# Antibody substitutions against the F subunit of a bacterial vacuolar ATPase

The antibody Fv covered one face of a helix in the F subunit of a bacterial vacuolar H+-transporting ATPase, together with the adjoining strands and loops. This surface combined acidic side chains, lysines and a nonpolar patch. All structures were generated by models, and their effects on binding were predicted rather than measured.

Target: MKFFAIGDETMVAGFNLVGVDGIVVEGADDALEALDKALNSKDVGIVIVSERIASQIQERIEEYTFTHTFPLIIEVPDRTGPVEGRTSIRDLVRSAVGFNV

Starting Fv: VH: EVQLQQSGAELVRPGALVKLSCKASGFTFTDNFMHWVKQRPEQGLEWIGRINPKYGGTIYDPKFQGKASITADTSSNTAYLQLSSLTSEDTAVYYCAREGVDTLESLLDYWGQGTSVTVSS VL: DIQMTQSPASLSVSVGETVTITCRASENINDFLAWYQQKQGKSPQLLVYAADNLADGVPSRFSGSGSGTQYSLKINSLQSEDFGNYYCQHGFILTPVTFGGGTKLEIK

This is the structural model for those sequences.
Amino acid sequence: MKFFAIGDETMVAGFNLVGVDGIVVEGADDALEALDKALNSKDVGIVIVSERIASQIQERIEEYTFTHTFPLIIEVPDRTGPVEGRTSIRDLVRSAVGFNV
Amino acid sequence: EVQLQQSGAELVRPGALVKLSCKASGFTFTDNFMHWVKQRPEQGLEWIGRINPKYGGTIYDPKFQGKASITADTSSNTAYLQLSSLTSEDTAVYYCAREGVDTLESLLDYWGQGTSVTVSS
Amino acid sequence: DIQMTQSPASLSVSVGETVTITCRASENINDFLAWYQQKQGKSPQLLVYAADNLADGVPSRFSGSGSGTQYSLKINSLQSEDFGNYYCQHGFILTPVTFGGGTKLEIK
Repeated sequence: MKFFAIGDETMVAGFNLVGVDGIVVEGADDALEALDKALNSKDVGIVIVSERIASQIQERIEEYTFTHTFPLIIEVPDRTGPVEGRTSIRDLVRSAVGFNV
Repeated sequence: EVQLQQSGAELVRPGALVKLSCKASGFTFTDNFMHWVKQRPEQGLEWIGRINPKYGGTIYDPKFQGKASITADTSSNTAYLQLSSLTSEDTAVYYCAREGVDTLESLLDYWGQGTSVTVSS
Repeated sequence: DIQMTQSPASLSVSVGETVTITCRASENINDFLAWYQQKQGKSPQLLVYAADNLADGVPSRFSGSGSGTQYSLKINSLQSEDFGNYYCQHGFILTPVTFGGGTKLEIK
């Protein structure tokens, strides 16, 4: 079971560093294509979508989650800022990896 | 069974326009990206571009920007390739191909039989 | 833009020999690499996907290998029906597809 990231360049680069494949998208059209392709892939169990992108394709995400339980779609914040004790792309991936079927 | 049936051979004049078709059957047409590939005589494969029939989005190789236009008609399960301002360099066999859905790879799992286009003065 | 360099351009070998065809990518392509066979006058047919998985119906004498930027197609115990052209291809969702230049395999 693999993760796949859909978001901006910074998000995808961050996930790539921890071994998660992803695709950079700029708007709703390419995000819809990426989402559909990822949801149909046999190897993908979790799709990680930035909140900014997710907000542009919310109807499709809702349609999918109404009819399916797997793969999971997880929305992550566009902003990952330093906080006491560190919040990073690495921490977000660890949080997502904790989900199992 | 998956089939991609392409339109017949074309003999056209330089400067003309041609529109090739690729009719799909045996699968849900809107589930798969459709690609077009050019092969000049005794040459390799050149990717032209692809369309997502579900949303209509296209991507082209830069060499074919302004030369090629890819469209799809979901009511007839048909993809089209339009080539404009034809020259002798456009003489080739043109294939349509289906992209598989089981993977993140752009895998061309089924191909049409090819359409020969000959540009002759 | 990812470039695929395929070698050799042509190869003449006898039935029963082992052949290796290589494909080099200009950057890491994460095993998103396929191989196609095109016999004279026919459409290409998928042989290998994801670098090392055989497509359904492909004889086990074919195998794919490699990672990163370097990939190979190997044909053991070459048969007379194996002649034709071979192409590697990189493709990842939403990005342009790139073919290698091809290898013409001629049987002596």

Numbering runs sequentially along each chain and follows no antibody scheme. Binder residues are labelled VH or VL, and unlabelled residues belong to the target.

In the starting model, CDR-H2 faced the helix acids Glu33 and Asp36, CDR-H3 ran past Lys37 and Lys42, and CDR-L3 lay over Phe4, Ile23 and Ala34. Each design was compared with the baseline, the best sequence up to that point, beginning with the starting Fv.

## VL Leu94→Gly/Thr95→Ser

VL Leu94→Gly/Thr95→Ser was predicted to diminish binding. In CDR-L3, VL Leu94 had packed against Ile23, Asp30, Glu33 and Ala34, whereas glycine only grazed Ile23. VL Ser95 lost the threonine's marginal contact with Ile23, and VL Phe92 also stopped packing there. Removing the leucine side chain was the likelier cause, although the substitutions were not separated.

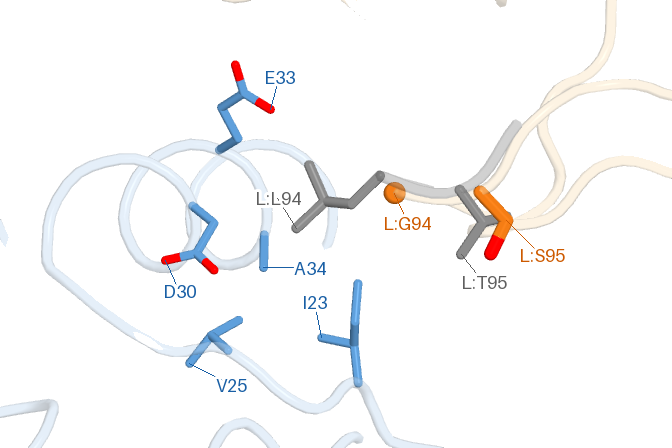
VL Leu94→Gly/Thr95→Ser near Ile23, Asp30, Glu33 and Ala34, with old side chains in gray, new ones in orange and target residues in blue. Here and below, any dashes link polar atoms that lie close in one sampled model; the text follows the consensus of the predictions, so the two can differ.

## VH Val101→Ser

Predicted affinity increased with VH Val101→Ser, and this design became the baseline. Both valine and serine made only glancing contact with Lys37, Asn40 and Ser41 from CDR-H3. Elsewhere, VH Glu99 gained packing against Lys37 and VH Phe33 lost packing against Glu33. A small hydroxyl may have suited this polar edge better than a poorly buried hydrophobe, but the contacts offered no clear explanation.

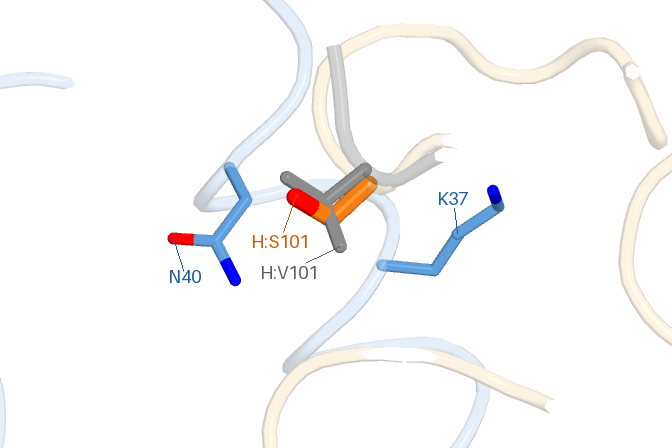
VH Val101→Ser beside Lys37 and Asn40.

## VH Glu99→Arg/Asp102→Trp/Thr103→Asp

VH Glu99→Arg/Asp102→Trp/Thr103→Asp was predicted to diminish binding severely, and the complex could not be modelled reliably. In the baseline, VH Glu99 and VH Asp102 formed salt bridges with Lys37 and Lys42, respectively, while VH Thr103 made a backbone hydrogen bond to Lys37. Replacing these acids with a cation and a bulky aromatic probably spoiled the match between CDR-H3 and the lysines.

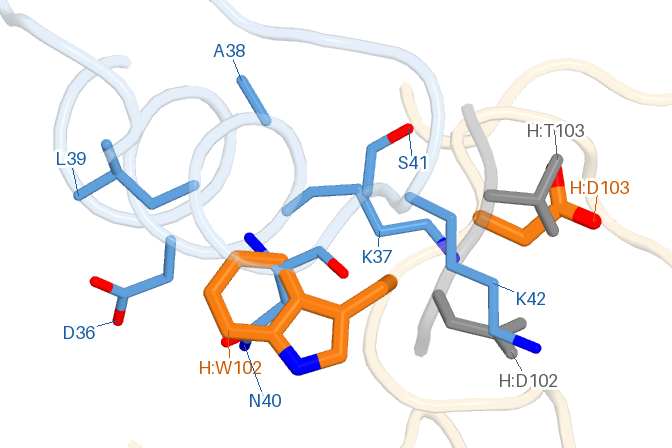
VH Asp102→Trp/Thr103→Asp laid onto the baseline pose, along the target segment from Asp36 to Lys42.

## VH Tyr55→Ile/Ser101→Trp

With VH Tyr55→Ile/Ser101→Trp, predicted affinity decreased. VH Tyr55 in CDR-H2 had packed on Leu32 and Glu33 and hydrogen-bonded to Asp36; isoleucine kept only the Glu33 contact. VH Trp101 added packing against Asp36, Lys37 and Asn40, and VH Phe33 regained Glu33. This extra contact may not have repaid the loss of the tyrosine, or the tryptophan may itself have been unsuited to so polar a site.

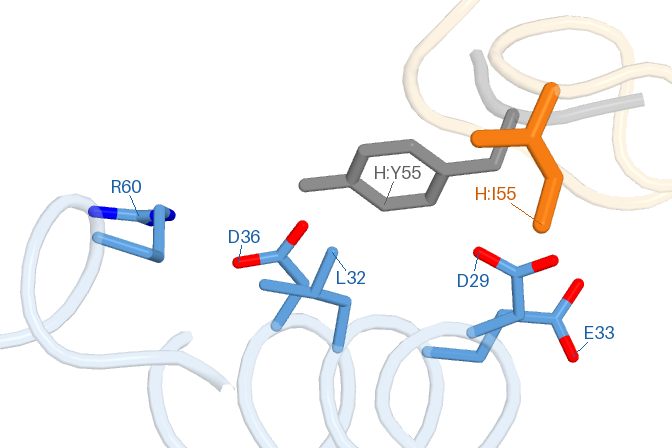
VH Tyr55→Ile near Leu32, Glu33, Asp36 and Arg60.

## VH Lys54→Tyr/Ser101→Asn/Leu104→Gln

A large decrease in predicted affinity followed VH Lys54→Tyr/Ser101→Asn/Leu104→Gln. The tyrosine gave up the lysine's salt bridge to Asp36, though it also removed a positive charge near Arg60. VH Leu104 had packed among Phe4, Ala38, Ser41 and Val44; glutamine hydrogen-bonded to Ser41 but lost Ala38. VH Asn101 hydrogen-bonded to Lys37 and took over the backbone bond to Lys42 from VH Asp102. The new hydrogen bonds apparently could not offset a lost ion pair and an amide in a largely nonpolar site.

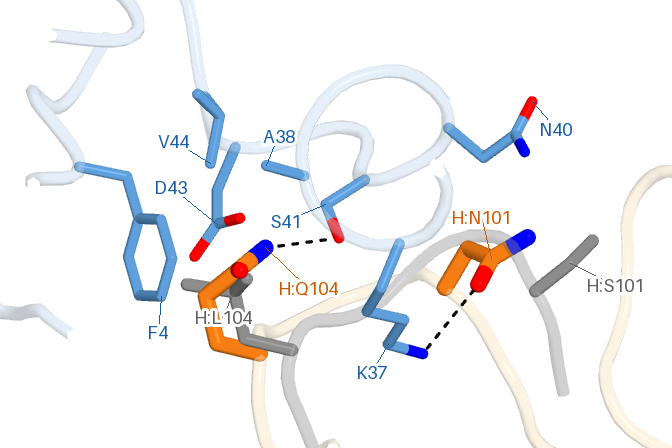
VH Ser101→Asn/Leu104→Gln with Phe4, Lys37, Ala38, Asn40, Ser41 and Val44.

## VL Leu94→Trp

On its own, VL Leu94→Trp was predicted to diminish binding sharply, leaving no dependable model of the complex. The leucine had fitted against Asp30, Glu33 and Ala34 on the helix. The much larger, rigid indole probably could not occupy that space without disturbing the surrounding interface.

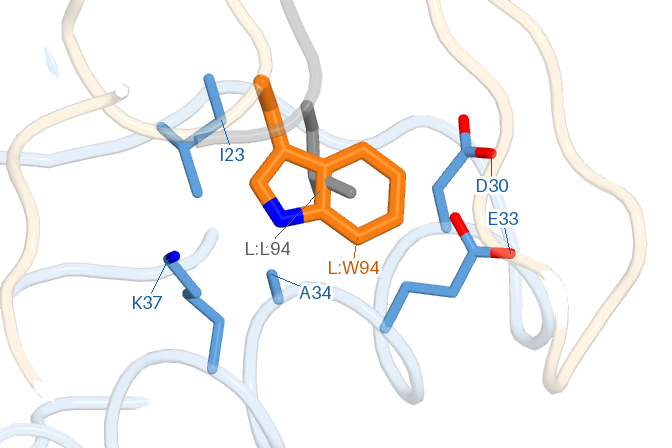
VL Leu94→Trp with Ile23, Asp30, Glu33, Ala34 and Lys37.

## VL Leu94→Asn

VL Leu94→Asn led to a decrease in predicted affinity. Asparagine hydrogen-bonded to the backbone of Asp30 but lost the leucine's packing on the helix, and VL Ile93 no longer packed on Phe4. Because the two side chains are broadly similar in size, the result suggested that this position needed nonpolar surface as well as a suitable volume.

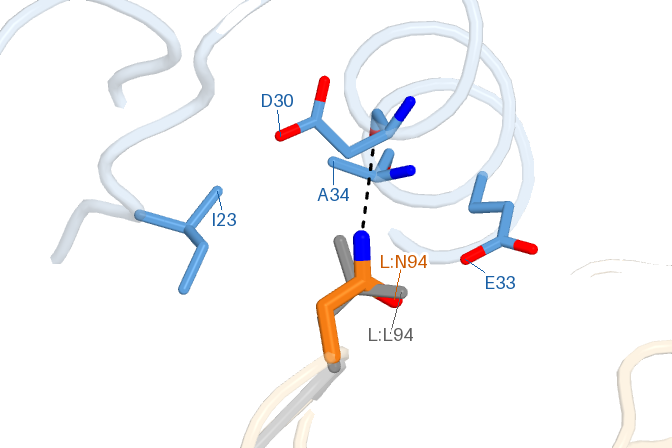
VL Leu94→Asn near Ile23, Asp30, Glu33 and Ala34.

## VH Tyr55→Phe with VL Leu94→Tyr/Thr95→Leu

Combining VH Tyr55→Phe with VL Leu94→Tyr/Thr95→Leu greatly decreased predicted affinity, and the binding geometry was left uncertain. Phenylalanine lacked the hydroxyl that had bonded to Asp36. VL Tyr94 put an aromatic ring where tryptophan had already fared poorly, and VL Leu95 enlarged a residue that had only brushed Ile23. Crowding in CDR-L3 was plausible, but no single substitution could be blamed.

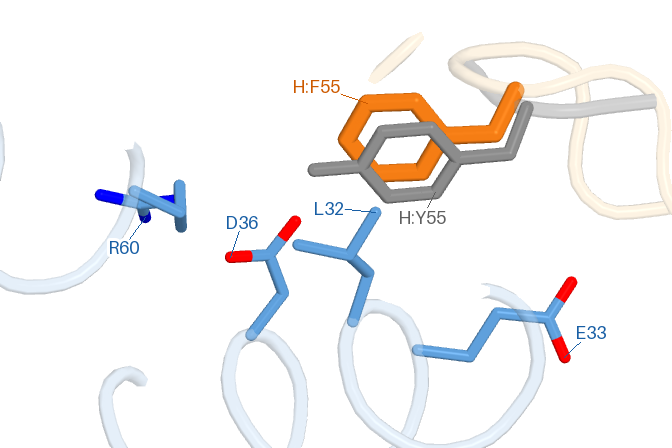
VH Tyr55→Phe laid onto the baseline pose, near Leu32, Glu33, Asp36 and Arg60.

## VH Gly57→Ile/Thr103→Ser with VL Phe92→Gly

VH Gly57→Ile/Thr103→Ser with VL Phe92→Gly was predicted to diminish binding. VH Ile57 added packing on Asp29 and Glu33, but VH Ser103 lost the backbone hydrogen bond to Lys37. Glycine removed the packing of VL Phe92 on Phe4, Gly22 and Ile23, and VL Phe32 lost its contact with Asp21. Uncovering the strands probably cost more than a hydrophobe against two acids could recover.

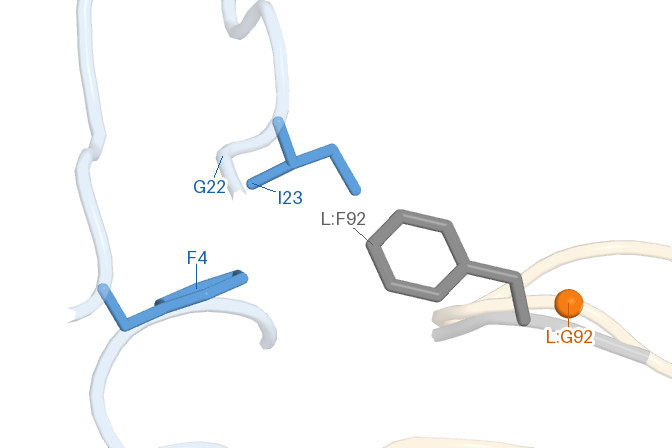
VL Phe92→Gly beside Phe4, Gly22 and Ile23.

## VL Phe32→Tyr/Leu94→Ile

VL Phe32→Tyr/Leu94→Ile was predicted to boost binding and was carried forward as the baseline. In CDR-L1, the added hydroxyl turned packing against Asp21 into a hydrogen bond. VL Ile94 kept the leucine's contacts with Asp30, Glu33 and Ala34 and also packed on Ile23, as VL Ile93 now did. VH Phe33 gained packing on Lys37, while VH Glu99 lost it. Both substitutions preserved the general size of the side chain, and either could have produced the gain.

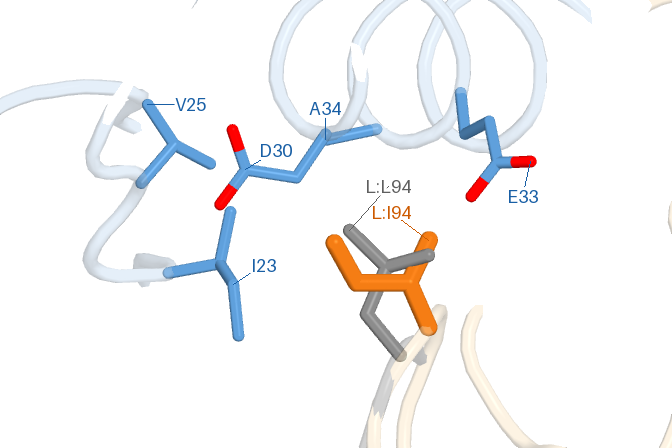
VL Leu94→Ile among Ile23, Val25, Asp30, Glu33 and Ala34.

## VH Ser101→Asp/Ser106→Gly with VL Ile93→Gly

Predicted affinity decreased steeply for VH Ser101→Asp/Ser106→Gly with VL Ile93→Gly, and no trustworthy bound arrangement emerged. VL Ile93 had packed against Phe4, Ile23, Ala34 and Lys37, bridging strands and helix, whereas the two VH serines had made little or no contact. Loss of the isoleucine was the most evident liability, though the new charge and greater flexibility in CDR-H3 may have contributed.

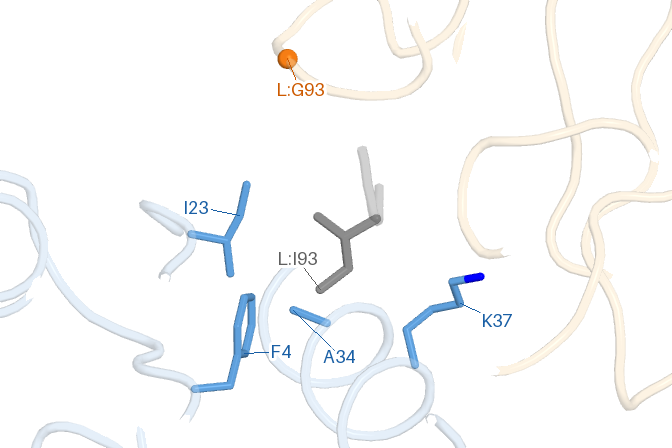
VL Ile93→Gly laid onto the baseline pose, with Phe4, Ile23, Ala34 and Lys37.

## VH Phe33→Arg/Asp102→Leu with VL Tyr32→Phe

VH Phe33→Arg/Asp102→Leu with VL Tyr32→Phe decreased predicted affinity. In CDR-H1, arginine formed a salt bridge with Glu33 but placed positive charge near Lys37, on which the phenylalanine had packed. VH Leu102 kept the backbone hydrogen bond to Lys42, an interaction that needs no particular side chain. VL Phe32 lost the hydrogen bond to Asp21, and VL Ile94 lost Ala34. Repulsion and the missing hydroxyl may together have outweighed the new ion pair.

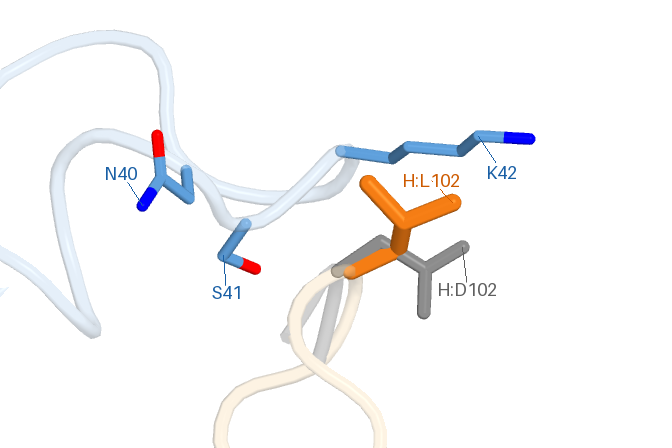
VH Asp102→Leu beside Asn40, Ser41 and Lys42.

## VH Leu104→Phe with VL Ile93→Gly/Ile94→Gly

The design carrying VH Leu104→Phe and VL Ile93→Gly/Ile94→Gly was predicted to diminish binding greatly. The glycines reduced the extensive packing of both isoleucines to faint contacts. VH Phe104 kept Phe4 and Ala38 and reached Ile23 and Lys37, but no longer packed on Ser41 or Val44. VH Tyr55 also lost Leu32 and Asp36. The larger ring apparently could not substitute for the CDR-L3 side chains.

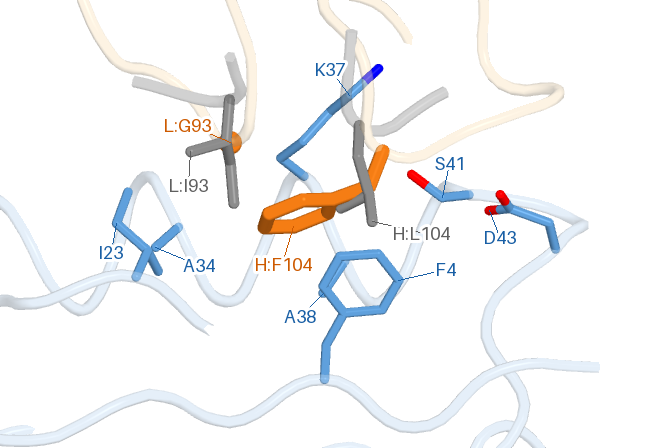
VH Leu104→Phe and VL Ile93→Gly with Phe4, Ile23, Ala34, Lys37, Ala38 and Ser41.

## VH Phe33→Ile/Lys54→Trp

Under VH Phe33→Ile/Lys54→Trp, predicted affinity decreased. VH Ile33 packed on Glu33 instead of Lys37. VH Trp54 made no persistent contact, so the salt bridge to Asp36 disappeared, and VH Tyr55 shifted from Leu32 and Asp36 toward Asp29 and Glu33. As with the earlier tyrosine at VH position 54, the result suggested that pairing with Asp36 was worth more than avoiding a like charge near Arg60.

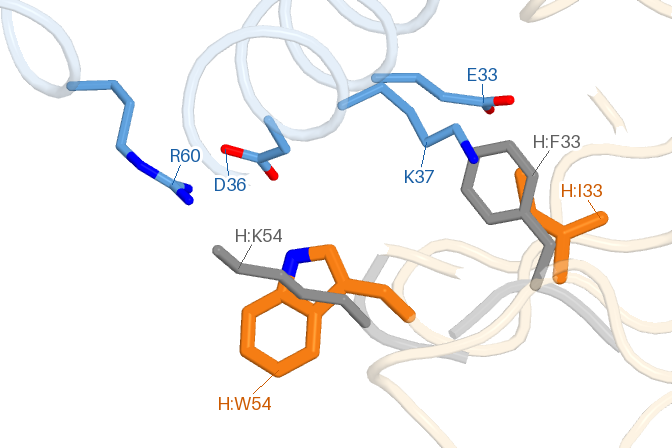
VH Phe33→Ile/Lys54→Trp with Glu33, Asp36, Lys37 and Arg60.

## VH Tyr55→Lys with VL Tyr32→Met

VH Tyr55→Lys with VL Tyr32→Met produced a marked decrease in predicted affinity, and the Fv could not be placed with confidence. The pair removed the tyrosines that had hydrogen-bonded to Asp36 and Asp21, along with the ring that packed on Leu32. Lysine might in principle have paired with a helix acid, but it would also have added positive charge next to VH Lys54 and near Arg60. Methionine offered no comparable donor for Asp21.

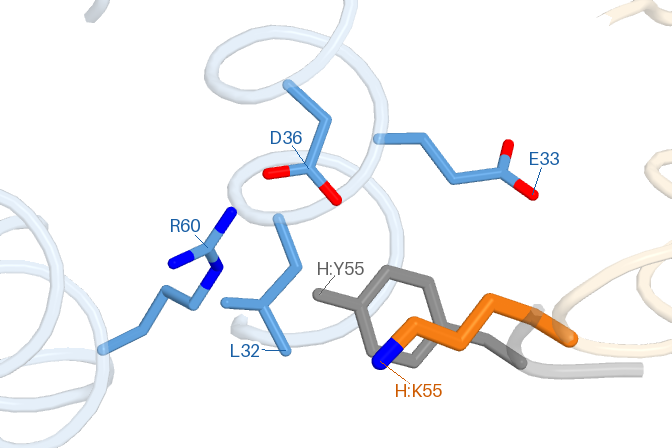
VH Tyr55→Lys near Leu32, Glu33, Asp36 and Arg60.

## VL Tyr32→Glu

The single substitution VL Tyr32→Glu was predicted to diminish binding. It replaced the hydrogen bond to Asp21 with a carboxylate close to that acid. VL Phe92 lost packing on Gly22 and VH Phe33 on Lys37, although VH Tyr55 gained a hydrogen bond to Arg60. Loss of the donor, compounded by charge repulsion, was the simplest interpretation.

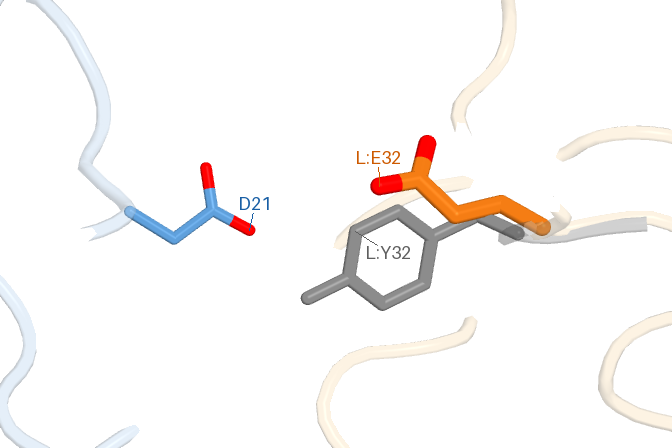
VL Tyr32→Glu beside Asp21.

## VH Gly57→Lys/Gly100→Ala with VL Ile93→Val

Predicted affinity increased with VH Gly57→Lys/Gly100→Ala and VL Ile93→Val, and all three were retained. Where glycine had only skimmed Glu33, VH Lys57 packed against it and formed a salt bridge with Asp30. VH Ala100 preserved the backbone hydrogen bond to Lys37 and may have stiffened the loop. VL Val93 lost Ile23 but kept Phe4, Ala34 and Lys37. The new ion pair was the most visible gain, though its contribution was not isolated.

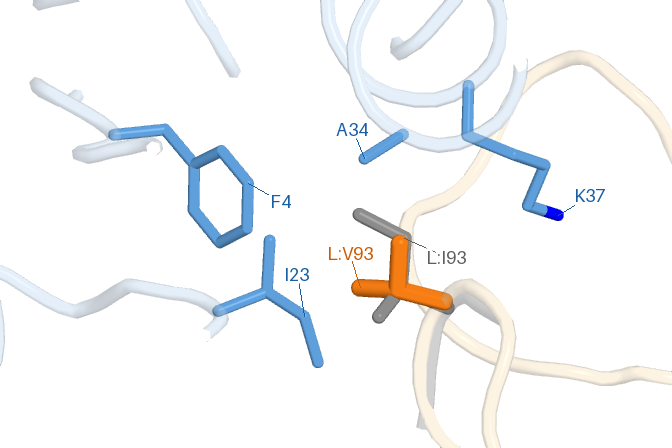
VL Ile93→Val with Phe4, Ile23, Ala34 and Lys37.

## The resulting Fv

The best design overall carried VH Gly57→Lys/Gly100→Ala/Val101→Ser and VL Phe32→Tyr/Ile93→Val/Leu94→Ile. Its interface was modelled with confidence, and its predicted affinity was far higher than that of the starting Fv.

Final Fv: VH: EVQLQQSGAELVRPGALVKLSCKASGFTFTDNFMHWVKQRPEQGLEWIGRINPKYGKTIYDPKFQGKASITADTSSNTAYLQLSSLTSEDTAVYYCAREASDTLESLLDYWGQGTSVTVSS VL: DIQMTQSPASLSVSVGETVTITCRASENINDYLAWYQQKQGKSPQLLVYAADNLADGVPSRFSGSGSGTQYSLKINSLQSEDFGNYYCQHGFVITPVTFGGGTKLEIK

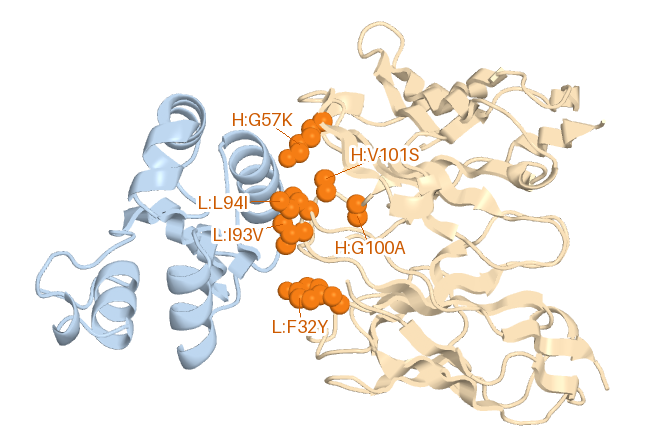
The whole final complex, with the target in pale blue, the binder in pale orange and side chains that differ from the start as orange spheres.

## What the predictions favored on this surface

The predictions favored nonpolar cover over Phe4, Ile23, Ala34, Ala38 and Val44. This came from an aromatic ring at VL 92, medium-sized aliphatic side chains at VL 93 and VL 94, and leucine at VH 104. VL 94 had the clearest requirement, since both a larger and a more polar side chain were disfavored when tested alone.

Around that patch, the favored designs matched the target's charges. VH Lys57, VH Arg50 and VH Lys54 paired with Asp30, Glu33 and Asp36, respectively, while VH Glu99 and VH Asp102 met Lys37 and Lys42, supported by CDR-H3 backbone hydrogen bonds. Tyrosines at VH 55 and VL 32 supplied hydrogen bonds to Asp36 and Asp21, and serine was preferred to valine at the lightly contacting VH 101.

The predictions argued against glycine at VL 92 to 94, aromatic bulk or an amide at VL 94, and an acid facing Asp21. They also disfavored designs that gave up VH Lys54 or VH Tyr55, or placed arginine near Lys37, although these changes were only assessed in combination with others.